# Side-chain changes in a nanobody against a Paenibacillus AMP-binding protein

The target was an AMP-binding protein from Paenibacillus, possibly a single domain of it: MMLCETDLFYEGEKSQLLEVFNTTEASYSQETTIYQLFEEQVERTPDHIAVISGTEQVTYRELNARANRLARKLRKLGVTADNRVGLLAERSVEMIAGILGILKAGGAYVPIDPSYPQERITYMLDDSGSQWLVGNGHLLEKTAFAGQKLELREATV

Starting nanobody, numbered sequentially rather than by an antibody scheme: EVQLVESGGGLVQPGGSLRLSCAASGRTSSLDIAGWFRQAPGQEREFVALILLLINITDYSDSAKGRFTISRDNAKNTVYLQMNSLKPEDTGVYFCAAKSLARGGKTYWGQGTQVTVSS

Co-folded model of the target and the binder:
Amino acid sequence: MMLCETDLFYEGEKSQLLEVFNTTEASYSQETTIYQLFEEQVERTPDHIAVISGTEQVTYRELNARANRLARKLRKLGVTADNRVGLLAERSVEMIAGILGILKAGGAYVPIDPSYPQERITYMLDDSGSQWLVGNGHLLEKTAFAGQKLELREATV
Amino acid sequence: EVQLVESGGGLVQPGGSLRLSCAASGRTSSLDIAGWFRQAPGQEREFVALILLLINITDYSDSAKGRFTISRDNAKNTVYLQMNSLKPEDTGVYFCAAKSLARGGKTYWGQGTQVTVSS
Repeated sequence: MMLCETDLFYEGEKSQLLEVFNTTEASYSQETTIYQLFEEQVERTPDHIAVISGTEQVTYRELNARANRLARKLRKLGVTADNRVGLLAERSVEMIAGILGILKAGGAYVPIDPSYPQERITYMLDDSGSQWLVGNGHLLEKTAFAGQKLELREATV
Repeated sequence: EVQLVESGGGLVQPGGSLRLSCAASGRTSSLDIAGWFRQAPGQEREFVALILLLINITDYSDSAKGRFTISRDNAKNTVYLQMNSLKPEDTGVYFCAAKSLARGGKTYWGQGTQVTVSS
């Protein structure tokens, strides 16, 4: 961490960071702040390792590319602001790319814990109004969902 | 369902160091972002540092830059704030916070730990 890297945010942006922690609902400001921080980090250190998962290591450049590919596919499927996208994934590089891709598409992600019973997963998706479900193939196969499914590995390849 | 417990506060002389810990327990797998905030008597709570837990991106207030470092230990579900070159102006109650970035995500706050910088 370098002092010049932390100078990218002027005082107004620091005030927004406090609001991120104080709100119980996602807001435009909160979502913009998160992916903005990510994209700025990609520009500063594209070749640094962003995520280590098991033996897989992914740079900021690679993670950003995966997230952008997912974002483009989601936008083609009609995802826009205020749309909710379910995320059903095991903790992984792909899951993180999924979160970032949904945010980059303008949507709000709805995280679903894969350890929940299938009935609870289905209820959460219905209750959230999600029209798209992104996740790992093996988890998607066993989940009843009327909307569109999108496998993370295929969408971020 | 998530509990955050801060520790590591205390009385320290100007120029000294402290390391704060924020231990998380419960359903921590849904947490995406954590941070440290502080509050002096009669003042509003102010931002100190944050960390995006999944991708290890950090940010700091102007007063913390260069002196404080936020970090995490995934194995212990713990976030740290290393505070060096402490000044009397850093005196206050330091709170840990964490939340999910999903809509409807609840913010969890710790009870706070007192940091006092004085001779």

All structures and outcomes described here were computed predictions, unverified by experiment.

1. The first mutant was L54F/R103G. In CDR2, L54 had only grazed target R91, I96 and I99. In CDR3, R103 had rested against target A26 and A108 and formed a salt bridge with D82, but lay near the like-charged R84. The modelled interface improved, and both changes were kept. In a shifted pose, F54 settled against target I96 and G103 formed a main-chain hydrogen bond with target P111, while binder F47 left target L17. Better hydrophobic contact or relief of charge repulsion could have been responsible.

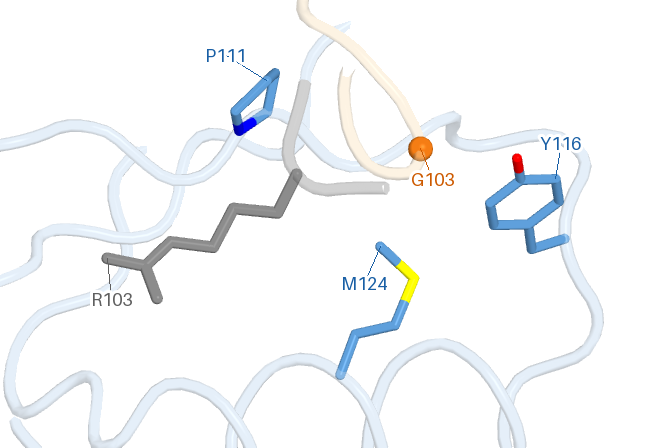
R103G near target P111, Y116 and M124, with the old binder laid onto the new pose (old side chain gray, new residue orange, target residues blue). Only one of the repeated predictions is pictured each time, with dashes for its possible hydrogen bonds; the description keeps to bonds found in a majority of the models.

2. L50P/T107Y altered two neighbours of target F21, which binder L50 had brushed and T107 had lain against. The predicted effect was negative, and the mutant was discarded. Y107 still met F21, but P50 made no stable contact, the pose moved, and binder I57 lost target Y60. Proline may have disturbed the strand leading into CDR2, although the bulky tyrosine could also have contributed.

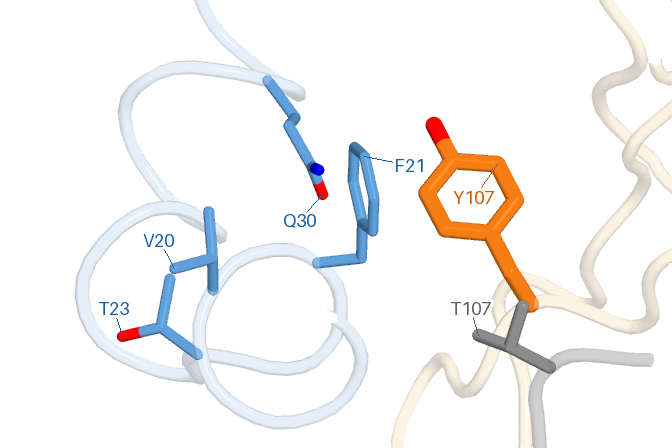
T107Y with target V20, F21, T23 and Q30.

3. In I33V/D59H, the original isoleucine had touched target F21 and the aspartate target L37. The pair was predicted to boost binding and was carried forward. V33 retained F21, while H59 contacted target F9, E13 and L37 and hydrogen-bonded to E13. As the pose adjusted, binder F47, L50 and W109 gained target L17, L37 and F21, respectively. Histidine plausibly suited the acidic E13 better than another carboxylate did, but its effect was not separated from that of the valine.

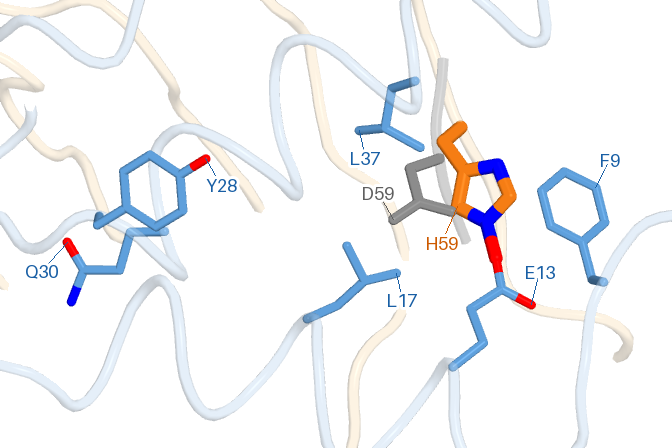
D59H among target F9, E13, L17, Y28, Q30 and L37.

4. I57M replaced a CDR2 residue that had sat against target F38, Q41 and Y60. The change was expected to enhance affinity and was retained. M57 lay along L37, F38 and Q41 of a target helix. Binder F37 gained target L17 and G103 formed a main-chain hydrogen bond with target Y109, although L50 lost target L37. The flexible, unbranched methionine probably followed the helix surface more closely.

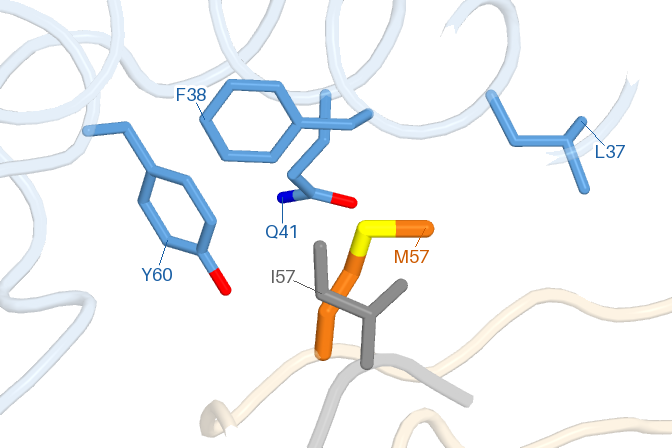
I57M beside target L37, F38, Q41 and Y60.

5. G103A added a methyl group to the CDR3 glycine whose backbone was bonded to that of target Y109. The predicted effect was positive, making this the best design so far. A103 preserved the bond and also touched target R84, while binder I55 lost target I96. Alanine may have filled a small space and steadied the loop without restoring a positive charge near R84.

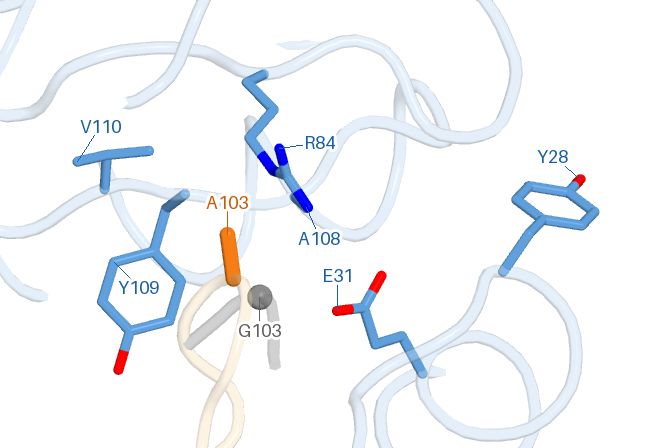
G103A with target Y28, E31, R84, A108, Y109 and V110.

6. I55K changed a CDR2 residue that had nestled against target F38 and V51. The modelled interface deteriorated sharply, and isoleucine stayed. The mutant could not be placed reliably on the target, so its contacts were unknown. The likely cause was the cost of burying a charged amine against a nonpolar surface.

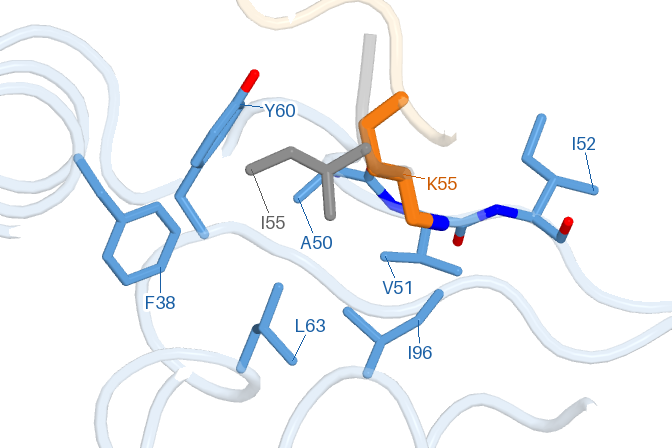
I55K laid onto the earlier design's pose, with target F38, A50, V51, I52, Y60, L63 and I96.

7. G35L/L52V enlarged a CDR1 residue that had scarcely reached target F21 and shortened a CDR2 residue in contact with target I34. Predicted binding was essentially unchanged, and neither change was adopted. L35 met F21 and V52 kept I34. In the shifted pose, binder V33 traded target F21 for I34 and N56 gained target A50, but F37 lost target L17 and E46 lost its salt bridge to target K14. Gains and losses apparently cancelled.

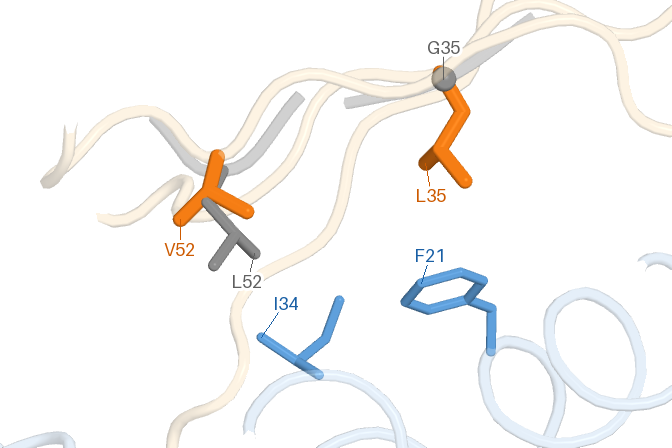
L52V and G35L with target F21 and I34.

8. H59D/A103P replaced the histidine that had engaged target E13 and L37, and the alanine that had touched target R84 and bonded to the Y109 backbone. This mutant was predicted to diminish binding greatly and was dropped. The binder shifted, with D59 touching target L17 and bonding to its backbone, and P103 meeting target A26. Binder F47 and L50 gained target L18, but the salt bridge to target K14 disappeared. Either change could have been costly, since aspartate would repel E13 and proline has no amide hydrogen for backbone pairing.

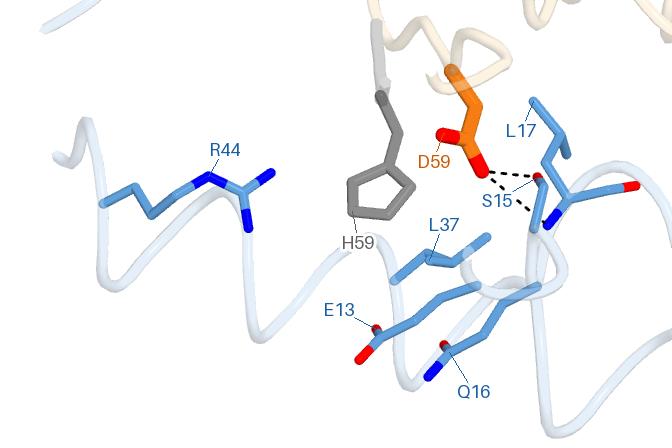
H59D with target E13, S15, Q16, L17, L37 and R44.

9. Before D32I/G104Y, D32 in CDR1 had hydrogen-bonded to target Y109, and G104 in CDR3 had skimmed target T24. The predicted effect was strongly negative, so neither change was kept. I32 made only glancing contact with target I99 and Y109. Y104 touched target R84 and S128 and hydrogen-bonded to R84, but binder A103, F54 and M57 lost target R84, L100 and Y60, respectively. The missing aspartate bond, crowding by tyrosine, or both may have outweighed the new contacts.

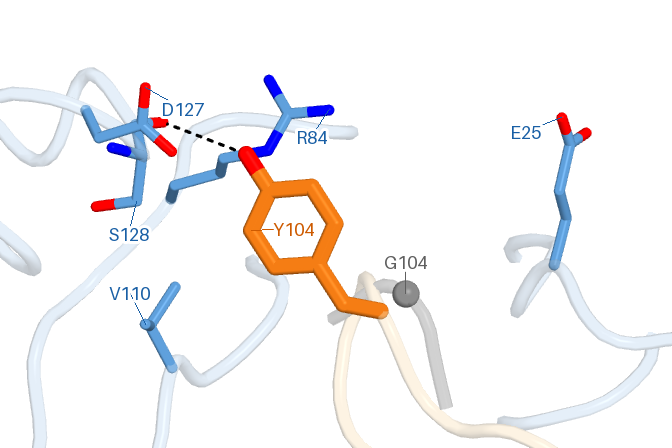
G104Y near target E25, R84, V110, D127 and S128.

10. F54Y/M57L altered CDR2, where F54 had contacted target I96 and L100, and M57 by then spanned target L37, F38, Q41 and Y60. The modelled interface deteriorated, and the best design so far stood. Y54 kept only I96, and L57 only L37 and F38, while binder I55 moved from target V51 to I96 and L100. A hydroxyl may have been unwelcome in this nonpolar patch, and leucine may have lacked the reach of methionine.

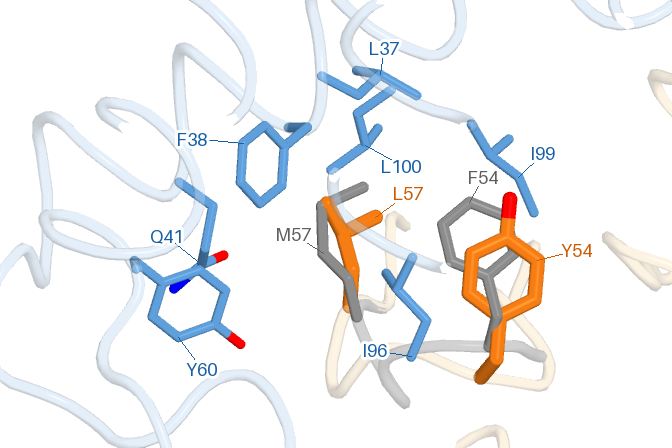
M57L and F54Y with target L37, F38, Q41, Y60, I96, I99 and L100.

11. V33L lengthened a CDR1 side chain that had rested on target F21. The predicted effect was neutral, and valine remained. L33 reached both F21 and target I34, while binder M57 lost target Y60. The position seemed to tolerate aliphatic residues of different sizes.

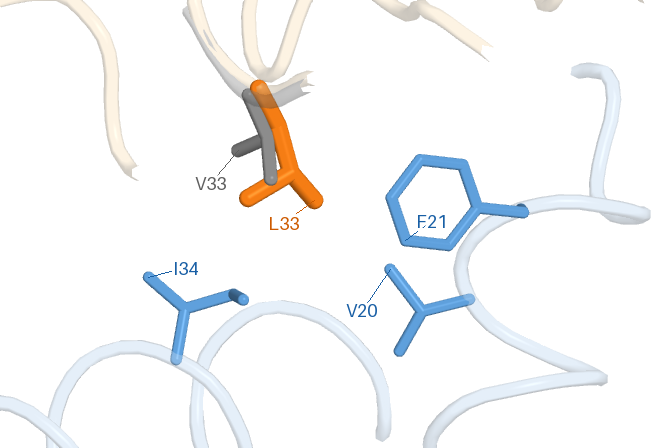
V33L beside target V20, F21 and I34.

12. M57I/T107V removed the methionine spanning target L37, F38, Q41 and Y60, and a CDR3 threonine that had touched target F21 and hydrogen-bonded to the backbone of F21 and T23. Together the changes were expected to reduce affinity, and they were set aside. I57 missed L37, and V107 touched F21 without the threonine's bonds, although binder W109 gained a bond to the F21 backbone. The result agreed with the earlier preference for methionine, so the cost of losing the hydroxyl remained uncertain.

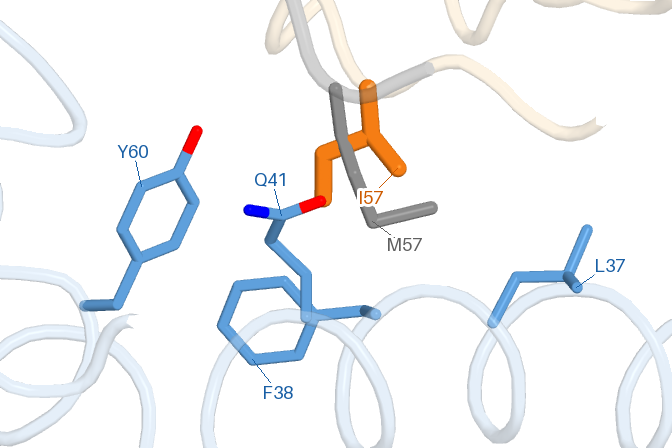
M57I with target L37, F38, Q41 and Y60.

13. M57F put an aromatic ring in place of the same methionine and its contacts from target L37 to Y60. The change was predicted to diminish binding and was not kept. F57 held L37, F38 and Q41 but not Y60. Binder N56 gained target I49 and A50, whereas I55 lost target V51 and L101 lost target I34. The rigid ring probably fitted less well, suggesting that shape mattered here as well as hydrophobicity.

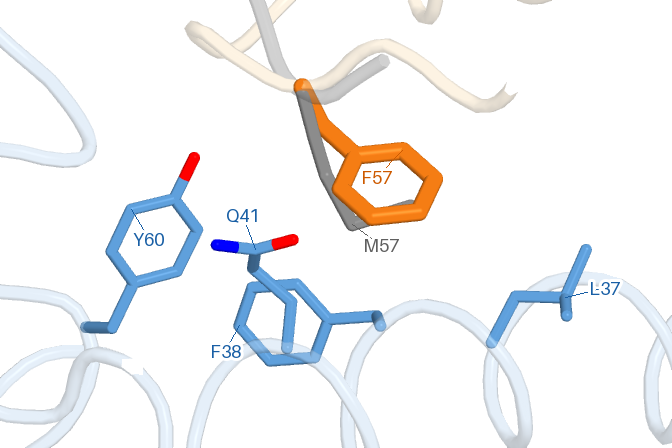
M57F against target L37, F38, Q41 and Y60.

14. L50N substituted a polar amide for the CDR2 leucine that had leaned on target L17. A large deterioration of the modelled interface followed, and leucine was retained. N50 touched target F21 instead, binder F37 lost L17, and H59 lost both its contact and its hydrogen bond with target E13. Leucine probably supported a hydrophobic cluster that held these neighbours against the target helix.

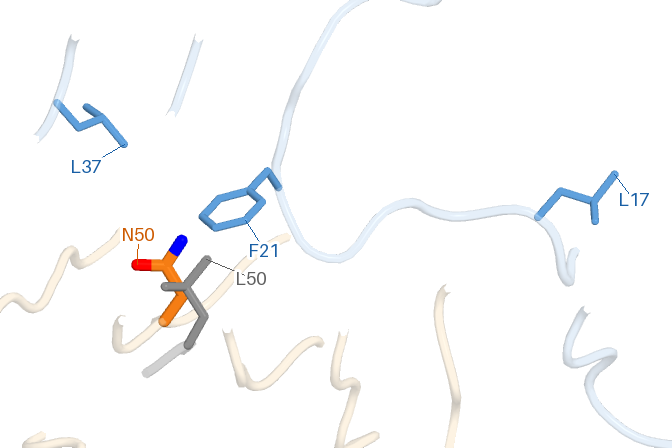
L50N with target L17, F21 and L37.

15. A102V enlarged a CDR3 alanine lying against target Y109 and P111. The predicted effect was negative, and alanine stayed. V102 touched the same residues, and binder W109 gained a hydrogen bond to the backbone of target F21, so the contacts did not explain the result.

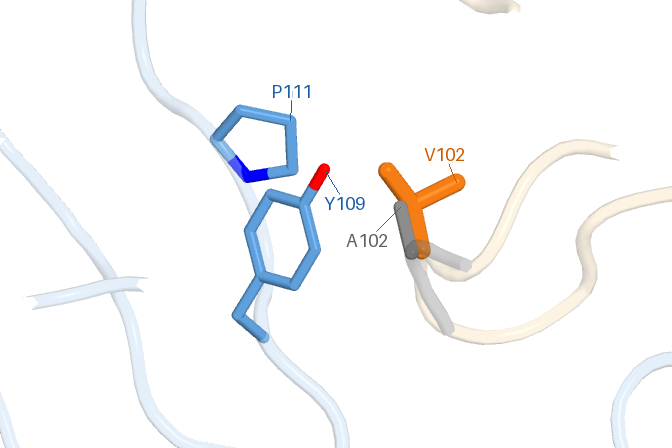
A102V beside target Y109 and P111.

The best design overall was mutant 5, which carried I33V/L54F/I57M/D59H/R103A and had a confidently modelled interface, greatly improved over the start: EVQLVESGGGLVQPGGSLRLSCAASGRTSSLDVAGWFRQAPGQEREFVALILLFINMTHYSDSAKGRFTISRDNAKNTVYLQMNSLKPEDTGVYFCAAKSLAAGGKTYWGQGTQVTVSS

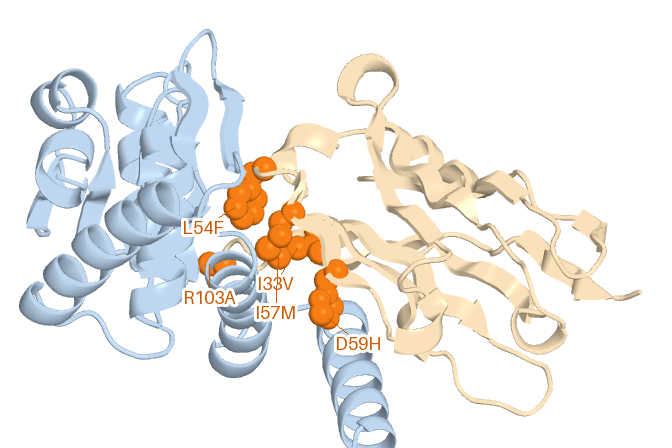
The final complex, with the target pale blue, the binder pale orange and the side chains that differ from the start as orange spheres.

The predictions favored a binder that covered target L17, L18 and F21 with nonpolar side chains, notably F37, F47, L50 and W109, with either valine or leucine at position 33. In CDR2 they favored phenylalanine at 54 against target I96 and L100, isoleucine at 55 against target F38 and V51, and flexible methionine at 57 along target L37 to Q41. In CDR3, alanine was preferred at 102 and 103, the latter pairing with the backbone of target Y109.

Polar contacts completed the favored interface: binder H59 with target E13, E46 with target K14, D32 with target Y109, and K99 and T107 with the target backbone between V20 and T23. The clearest things to avoid were lysine at 55 and asparagine at 50, followed by isoleucine or phenylalanine at 57 and valine at 102. Proline at 50 or 103, aspartate at 59, tyrosine at 54 or 104, and replacement of D32 or T107 were also disfavored, though each was tested only alongside another change.